Student: The target is the metal-dependent hydrolase YfiT from Acidobacteriota: MPETAQQYIQRILSHAEGLDGLTLLAETPSRLESLLRATSADRWRTRPAPERWSAGEVLAHLADSEIVTGWRVRSILATDGVPLQPFDQDVWAEAFRYGEIDPAESLATFSAARASLLSLLRRVDPSRRQHHGLHAERGKEFIEHLIQLYAGHDLNHLKQIEALVAS

The starting nanobody, numbered sequentially along its chain, is: EVQLVESGGGLVQPGGSLRLSCVGSGRSFSTLSVGWYRQAPGQEPEFLARITRSGATKYADSVKGRFTISRDLAKSTVYLQMDYLKPEDTAVYYCNARDRMFNYEAWGQGTQVTVSS

Folding the sequences together gives this model.
Amino acid sequence: MPETAQQYIQRILSHAEGLDGLTLLAETPSRLESLLRATSADRWRTRPAPERWSAGEVLAHLADSEIVTGWRVRSILATDGVPLQPFDQDVWAEAFRYGEIDPAESLATFSAARASLLSLLRRVDPSRRQHHGLHAERGKEFIEHLIQLYAGHDLNHLKQIEALVAS
Amino acid sequence: EVQLVESGGGLVQPGGSLRLSCVGSGRSFSTLSVGWYRQAPGQEPEFLARITRSGATKYADSVKGRFTISRDLAKSTVYLQMDYLKPEDTAVYYCNARDRMFNYEAWGQGTQVTVSS
Repeated sequence: MPETAQQYIQRILSHAEGLDGLTLLAETPSRLESLLRATSADRWRTRPAPERWSAGEVLAHLADSEIVTGWRVRSILATDGVPLQPFDQDVWAEAFRYGEIDPAESLATFSAARASLLSLLRRVDPSRRQHHGLHAERGKEFIEHLIQLYAGHDLNHLKQIEALVAS
Repeated sequence: EVQLVESGGGLVQPGGSLRLSCVGSGRSFSTLSVGWYRQAPGQEPEFLARITRSGATKYADSVKGRFTISRDLAKSTVYLQMDYLKPEDTAVYYCNARDRMFNYEAWGQGTQVTVSS
């Protein structure tokens, strides 16, 4: 059966079903660090095919995506109903030369941005966590939904990286 | 899964042109990066061209200048215009849709292109 955009998003969300999103988000940096420490640098730089990302490129994407997420979440917490700005991950990967970034640098960026995001979410008045952003294609996206979505996103990319470095 | 249907293949003489179409299902197709690949018998698939969700394009050196990828968002269709076709271009051509943020990928079933006199 063909998968719709909603079914795809639901599949991503299913990785975090029944689990606390904030706990999962807090665990991702240490899981990535363990993978980086346990495997050789060559495994992180090797693309499985010319047009496919290496594990290092996926980690660079996670780092930049966390910066974007940090901006979006701050915007939503500050002001209810703000538009969510899109970005083109394929353009960014090419323009910013993800294949040349040291995975340790990407991990440091991701970890710092994630820590800042979690500190912010724990600190703000709970009423601000009831705010939403406006996504052109997905409609209203509430902070609690985004927490679960990004937890599932983390788990999905962890699986991807694990497969890449194991091969 | 997004369904992708390729069309526009066929038999063409050397020096001729064909336009391939990749029609995607669902509203999410407009957010996907879409690429074209080809595979000749006994060969590995070869990347040809990709157009991103924002409209940026990338081409393999082997087809740069002869092939042009474009997108019509209203029709949920990505095109590959192939000019100055050569016998070496004979292959099954596949459409690929991808969203790297969610590690999503879908392939069409392919359309045959044959270049011969």

Tutor: All structures and mutation effects here are computed, not measured.

Student: What's the binding outcome of S28N, S33Q and R53P together?

Tutor: A predicted reduction. In the parent sequence, Ser28 grazes target Ala5, Ser33 hydrogen-bonds to target Asp90, and CDR2's Arg53 rests against target Asp88. The mutant has no reliable pose, so the cause is unclear.

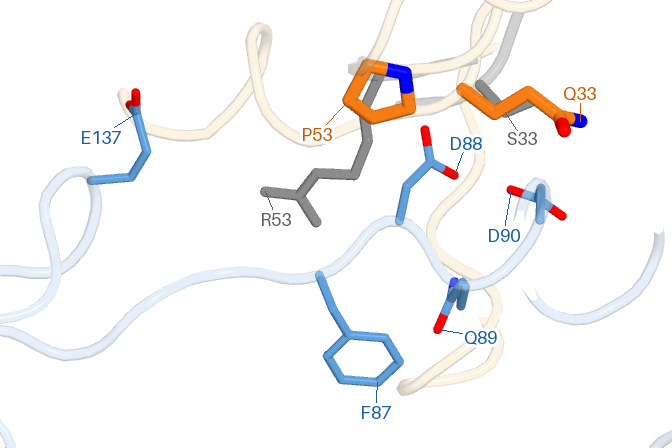
R53P and S33Q near target Asp88 and Asp90, with old side chains gray, new ones orange and target residues blue. Each close-up shows one of several predicted models, with close polar atoms joined by dashes; a bond that most other predictions lack is treated as absent in the text.

Student: Suppose T52S were present. Would this nanobody become a poorer binder?

Tutor: No, it's predicted to be about as good, and the parent sequence stays. Serine keeps this CDR2 position's hydrogen bond to target Asp88 but loses contact with Asp90 and Val91, suggesting the hydroxyl matters more than threonine's methyl.

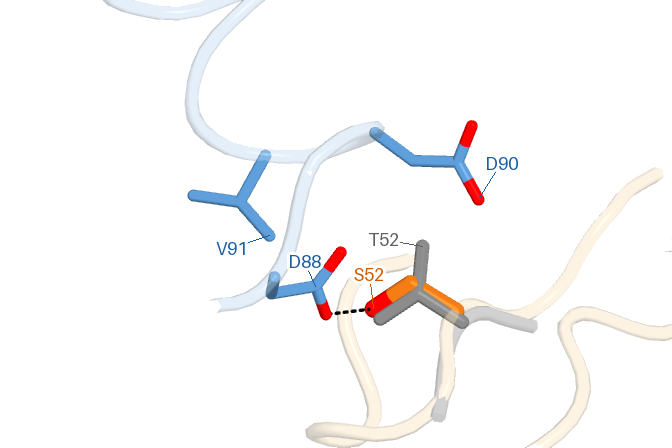
T52S beside target Asp88, Asp90 and Val91.

Student: What happens to binding if we go with F102H?

Tutor: Predicted binding weakens. CDR3's Phe102 lies against target Tyr8 and Ile9. The more polar histidine may suit that greasy surface less, though the mutant's pose is uncertain.

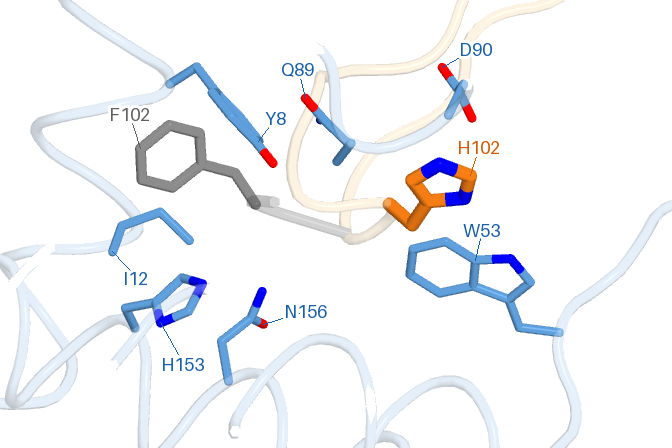
F102H overlaid on the parent sequence's pose, near target Tyr8 and Ile12.

Student: What's the outcome of R50Q, Y104F and E105W?

Tutor: A predicted reduction, with no dependable pose. The binder's Arg50 and Glu105 form salt bridges with target Glu51 and Arg52 respectively, while its Tyr104 touches target Glu3 and Tyr8. Losing those charges could hurt, but no mutation is isolated.

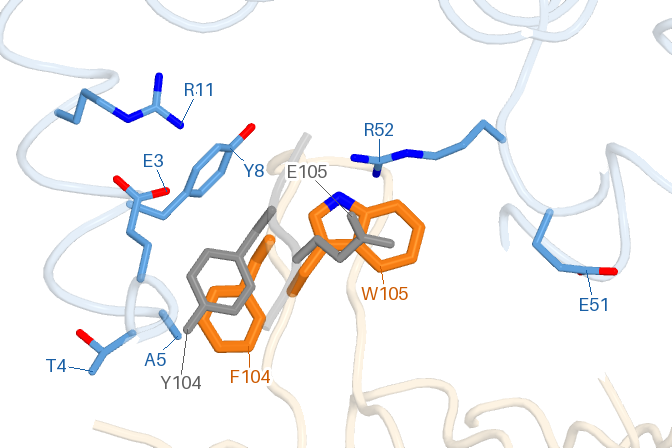
Y104F and E105W near target Glu3, Tyr8 and Arg52.

Student: Suppose R27V and S28Y were present. Would binding be poorer?

Tutor: No, it's predicted to be far better, and this becomes the parent sequence. In CDR1, Arg27 had no steady contact, and valine just brushes target Glu3. Where serine only grazed target Ala5, Tyr28 spreads across Ala5, Tyr8 and Ile9. Covering that hydrophobic helix face plausibly helps, though the mutations come as a pair.

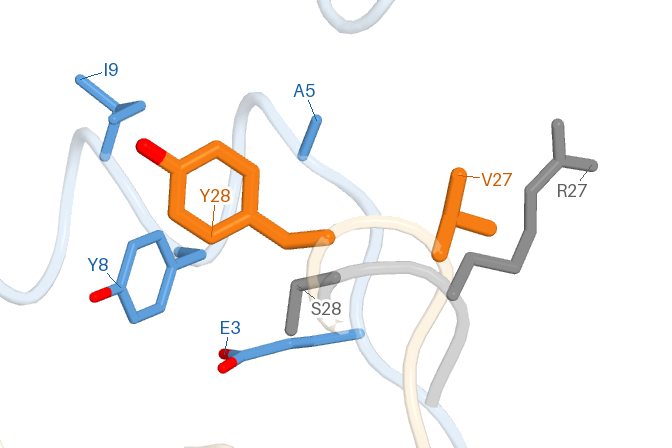
S28Y and R27V beside target Glu3, Ala5, Tyr8 and Ile9.

Student: What happens with S54G and R98E?

Tutor: Predicted binding gets much weaker, with no trustworthy pose. Glycine removes the binder's Ser54 hydroxyl, which bonds to target Asp88. CDR3's Arg98 pairs with target Glu51 and Asp90, which might repel a glutamate. Either mutation could be responsible.

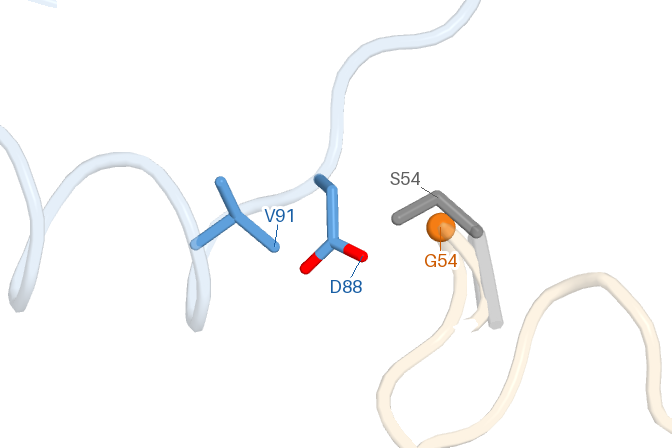
S54G overlaid on the parent sequence's pose, near target Asp88 and Val91.

Student: What's the outcome of Y28F, R98N and R100G?

Tutor: A large predicted reduction. Phe28 touches target Thr4 and Ala5 but leaves Tyr8 and Ile9. Neither Asn98 nor Gly100 makes steady contact, whereas the arginines engaged target Glu51 and Asp90, with Arg100 also lying against Trp53. Stripping so much positive charge from beside acidic residues probably contributes.

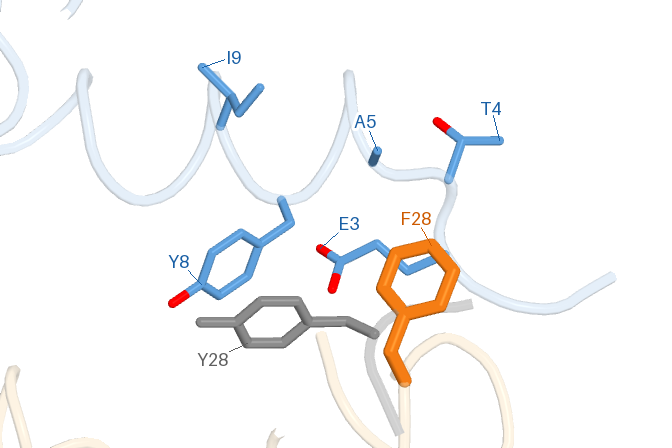
Y28F near target Thr4, Ala5, Tyr8 and Ile9.

Student: Suppose R98I, M101D and E105D were present in CDR3. Would binding suffer?

Tutor: No, it's predicted to improve, and the mutations carry forward. Ile98 gives up arginine's salt bridges and leans against target Arg52, so arginine is dispensable here. Met101 nestled among target His61, Phe87, Gln89 and His153; aspartate hydrogen-bonds to His61 and Gln89, which may suit this polar pocket. Asp105 preserves the salt bridge to target Arg52. The credit can't be divided.

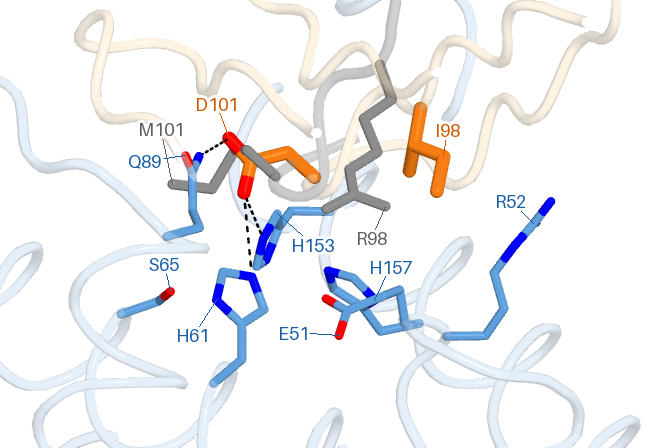
M101D and R98I near target Arg52, His61, Gln89 and His153.

Student: What happens if we go with Y104W?

Tutor: Predicted binding weakens. The binder's Tyr104 now has no steady contact, and tryptophan only skims target Arg52. The binder's Phe47 and Lys58 stop pressing against target Glu51, but other contacts form, so the explanation is unclear.

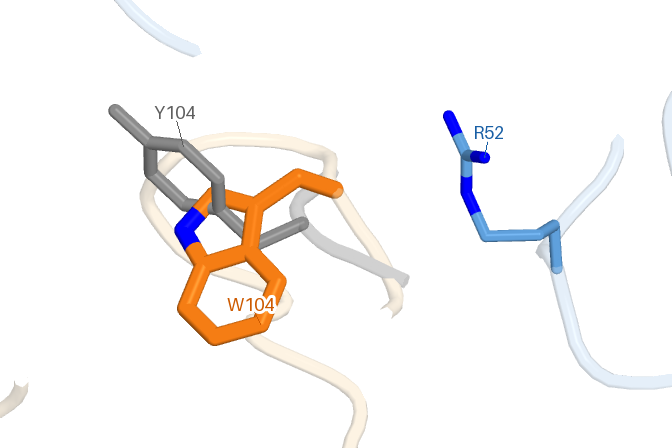
Y104W near target Arg52, with the old binder overlaid on the new pose.

Student: What's the outcome of T52Q and D99S?

Tutor: A large predicted reduction, without a reliable pose. The binder's Asp99 has no steady contact, while its Thr52 bonds to target Asp88 and touches Asp90. Glutamine may be too long where serine fitted, but D99S could also matter.

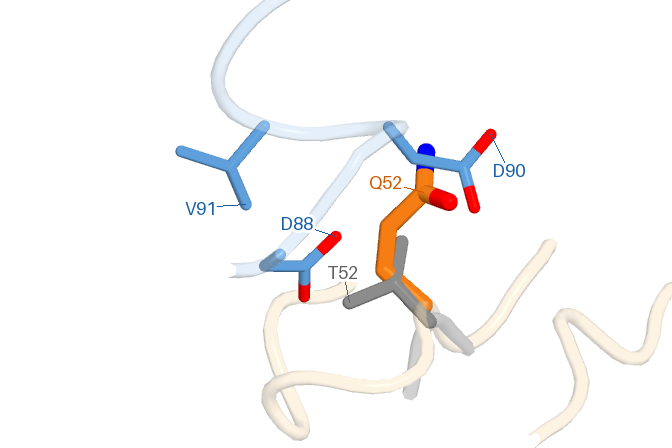
T52Q overlaid on the parent sequence's pose, near target Asp88, Asp90 and Val91.

Student: Suppose D101F were present. Would this be a poorer binder?

Tutor: Yes, a poorer one, by prediction. The ring contacts target Ile12, His153 and Asn156 but forfeits aspartate's hydrogen bonds to His61 and Gln89. Those bonds seem worth more than added bulk.

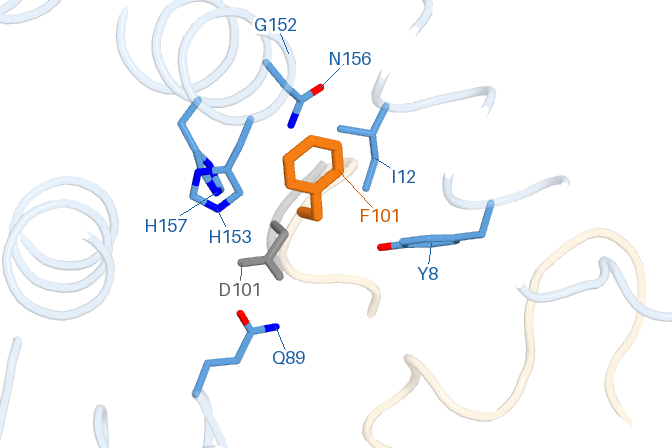
D101F among target Ile12, Gln89, His153 and Asn156.

Student: What happens with V27I and F102I?

Tutor: Predicted binding gets much weaker, and the pose shifts. Ile27 grazes target Pro2, where valine had no steady contact. Phe102 had settled among target Ile12, Leu149 and His153; isoleucine meets Arg11 instead. Together with F102H, this suggests a preference for a large nonpolar ring, though V27I clouds the comparison.

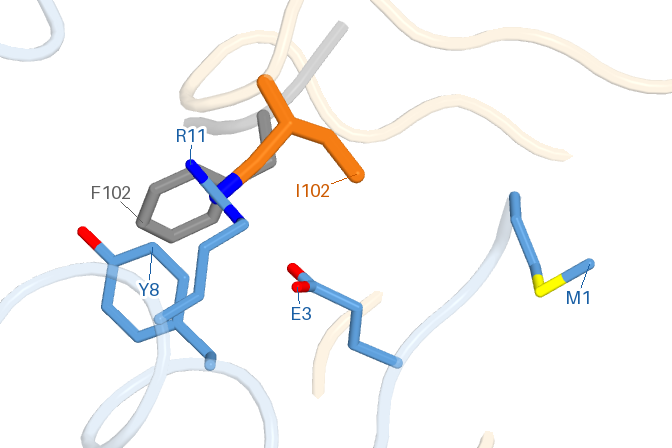
F102I near target Tyr8 and Arg11, with the old binder overlaid on the new pose.

Student: What's the outcome of N96D?

Tutor: A predicted improvement, giving a new parent sequence. Asn96, at the base of CDR3, hardly reached target Arg52. Aspartate is similar in size but charged, and forms a salt bridge there, which likely explains the gain.

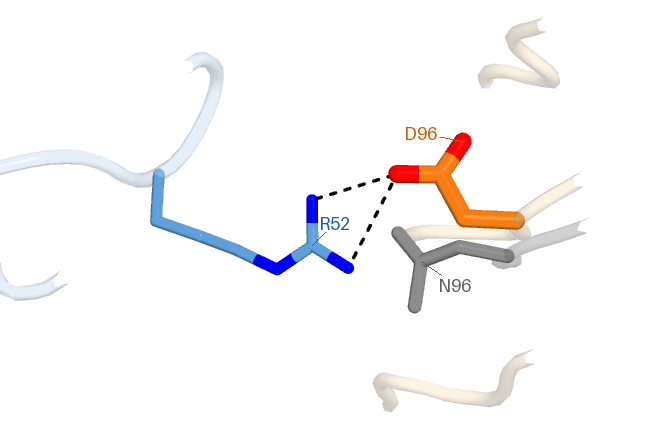
N96D beside target Arg52.

Student: Suppose R100A were present. Would binding be poorer?

Tutor: Yes, it's predicted to be far poorer, and the pose moves. The binder's Arg100 pairs with target Asp90, bonds to Glu51's backbone, and lies against Trp53 and Gln89. Alanine manages only a backbone hydrogen bond to Gln89. This lone mutation suggests the long, charged side chain is an anchor.

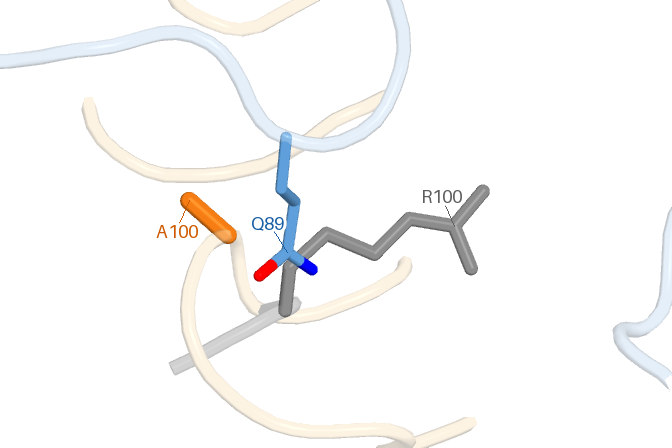
R100A near target Gln89, with the old binder overlaid on the new pose.

Student: What happens with Y28T, T31L and D96N?

Tutor: Predicted binding gets much weaker. Tyr28 covered target Glu3, Thr4, Ala5 and Tyr8, whereas threonine makes no steady contact. CDR1's position 31 trades target Tyr8 for Glu137, and Asn96 reduces the salt bridge with target Arg52 to a hydrogen bond. That reverses an earlier gain, and the CDR1 losses probably add to it.

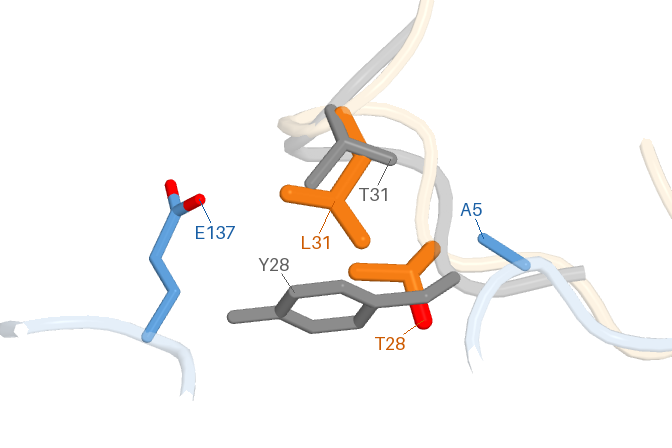
Y28T and T31L near target Ala5 and Glu137, with the old binder overlaid on the new pose.

Student: Which design comes out best?

Tutor: The one carrying R27V, S28Y, N96D, R98I, M101D and E105D. It has a confidently modelled interface and is predicted to bind far better than the start: EVQLVESGGGLVQPGGSLRLSCVGSGVYFSTLSVGWYRQAPGQEPEFLARITRSGATKYADSVKGRFTISRDLAKSTVYLQMDYLKPEDTAVYYCDAIDRDFNYDAWGQGTQVTVSS

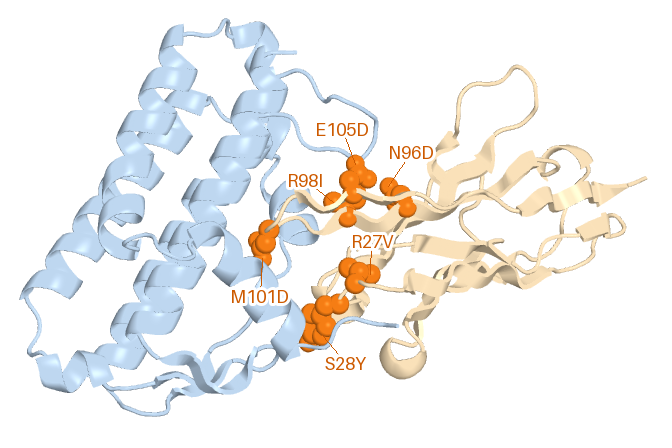
The final complex, with the target pale blue, the binder pale orange and mutated side chains as orange spheres.

Student: What does this target want from a binder?

Tutor: The predictions favor Arg100 reaching target Asp90 and Trp53, with Asp96 and an acidic residue at 105 facing target Arg52. They favor aromatic cover from Tyr28 and Phe102 along the helix bearing target Tyr8 and Ile12, and a small hydrogen-bonding residue like Asp101 beside target His61 and Gln89. Near target Asp88, threonine or serine suits binder position 52.

They argue against truncating Arg100, putting histidine at 102, or placing phenylalanine at 101 or tryptophan at 104. Shrinking Tyr28, lengthening Thr52 and removing Arg50's charge also look risky, though those mutations only appear alongside others.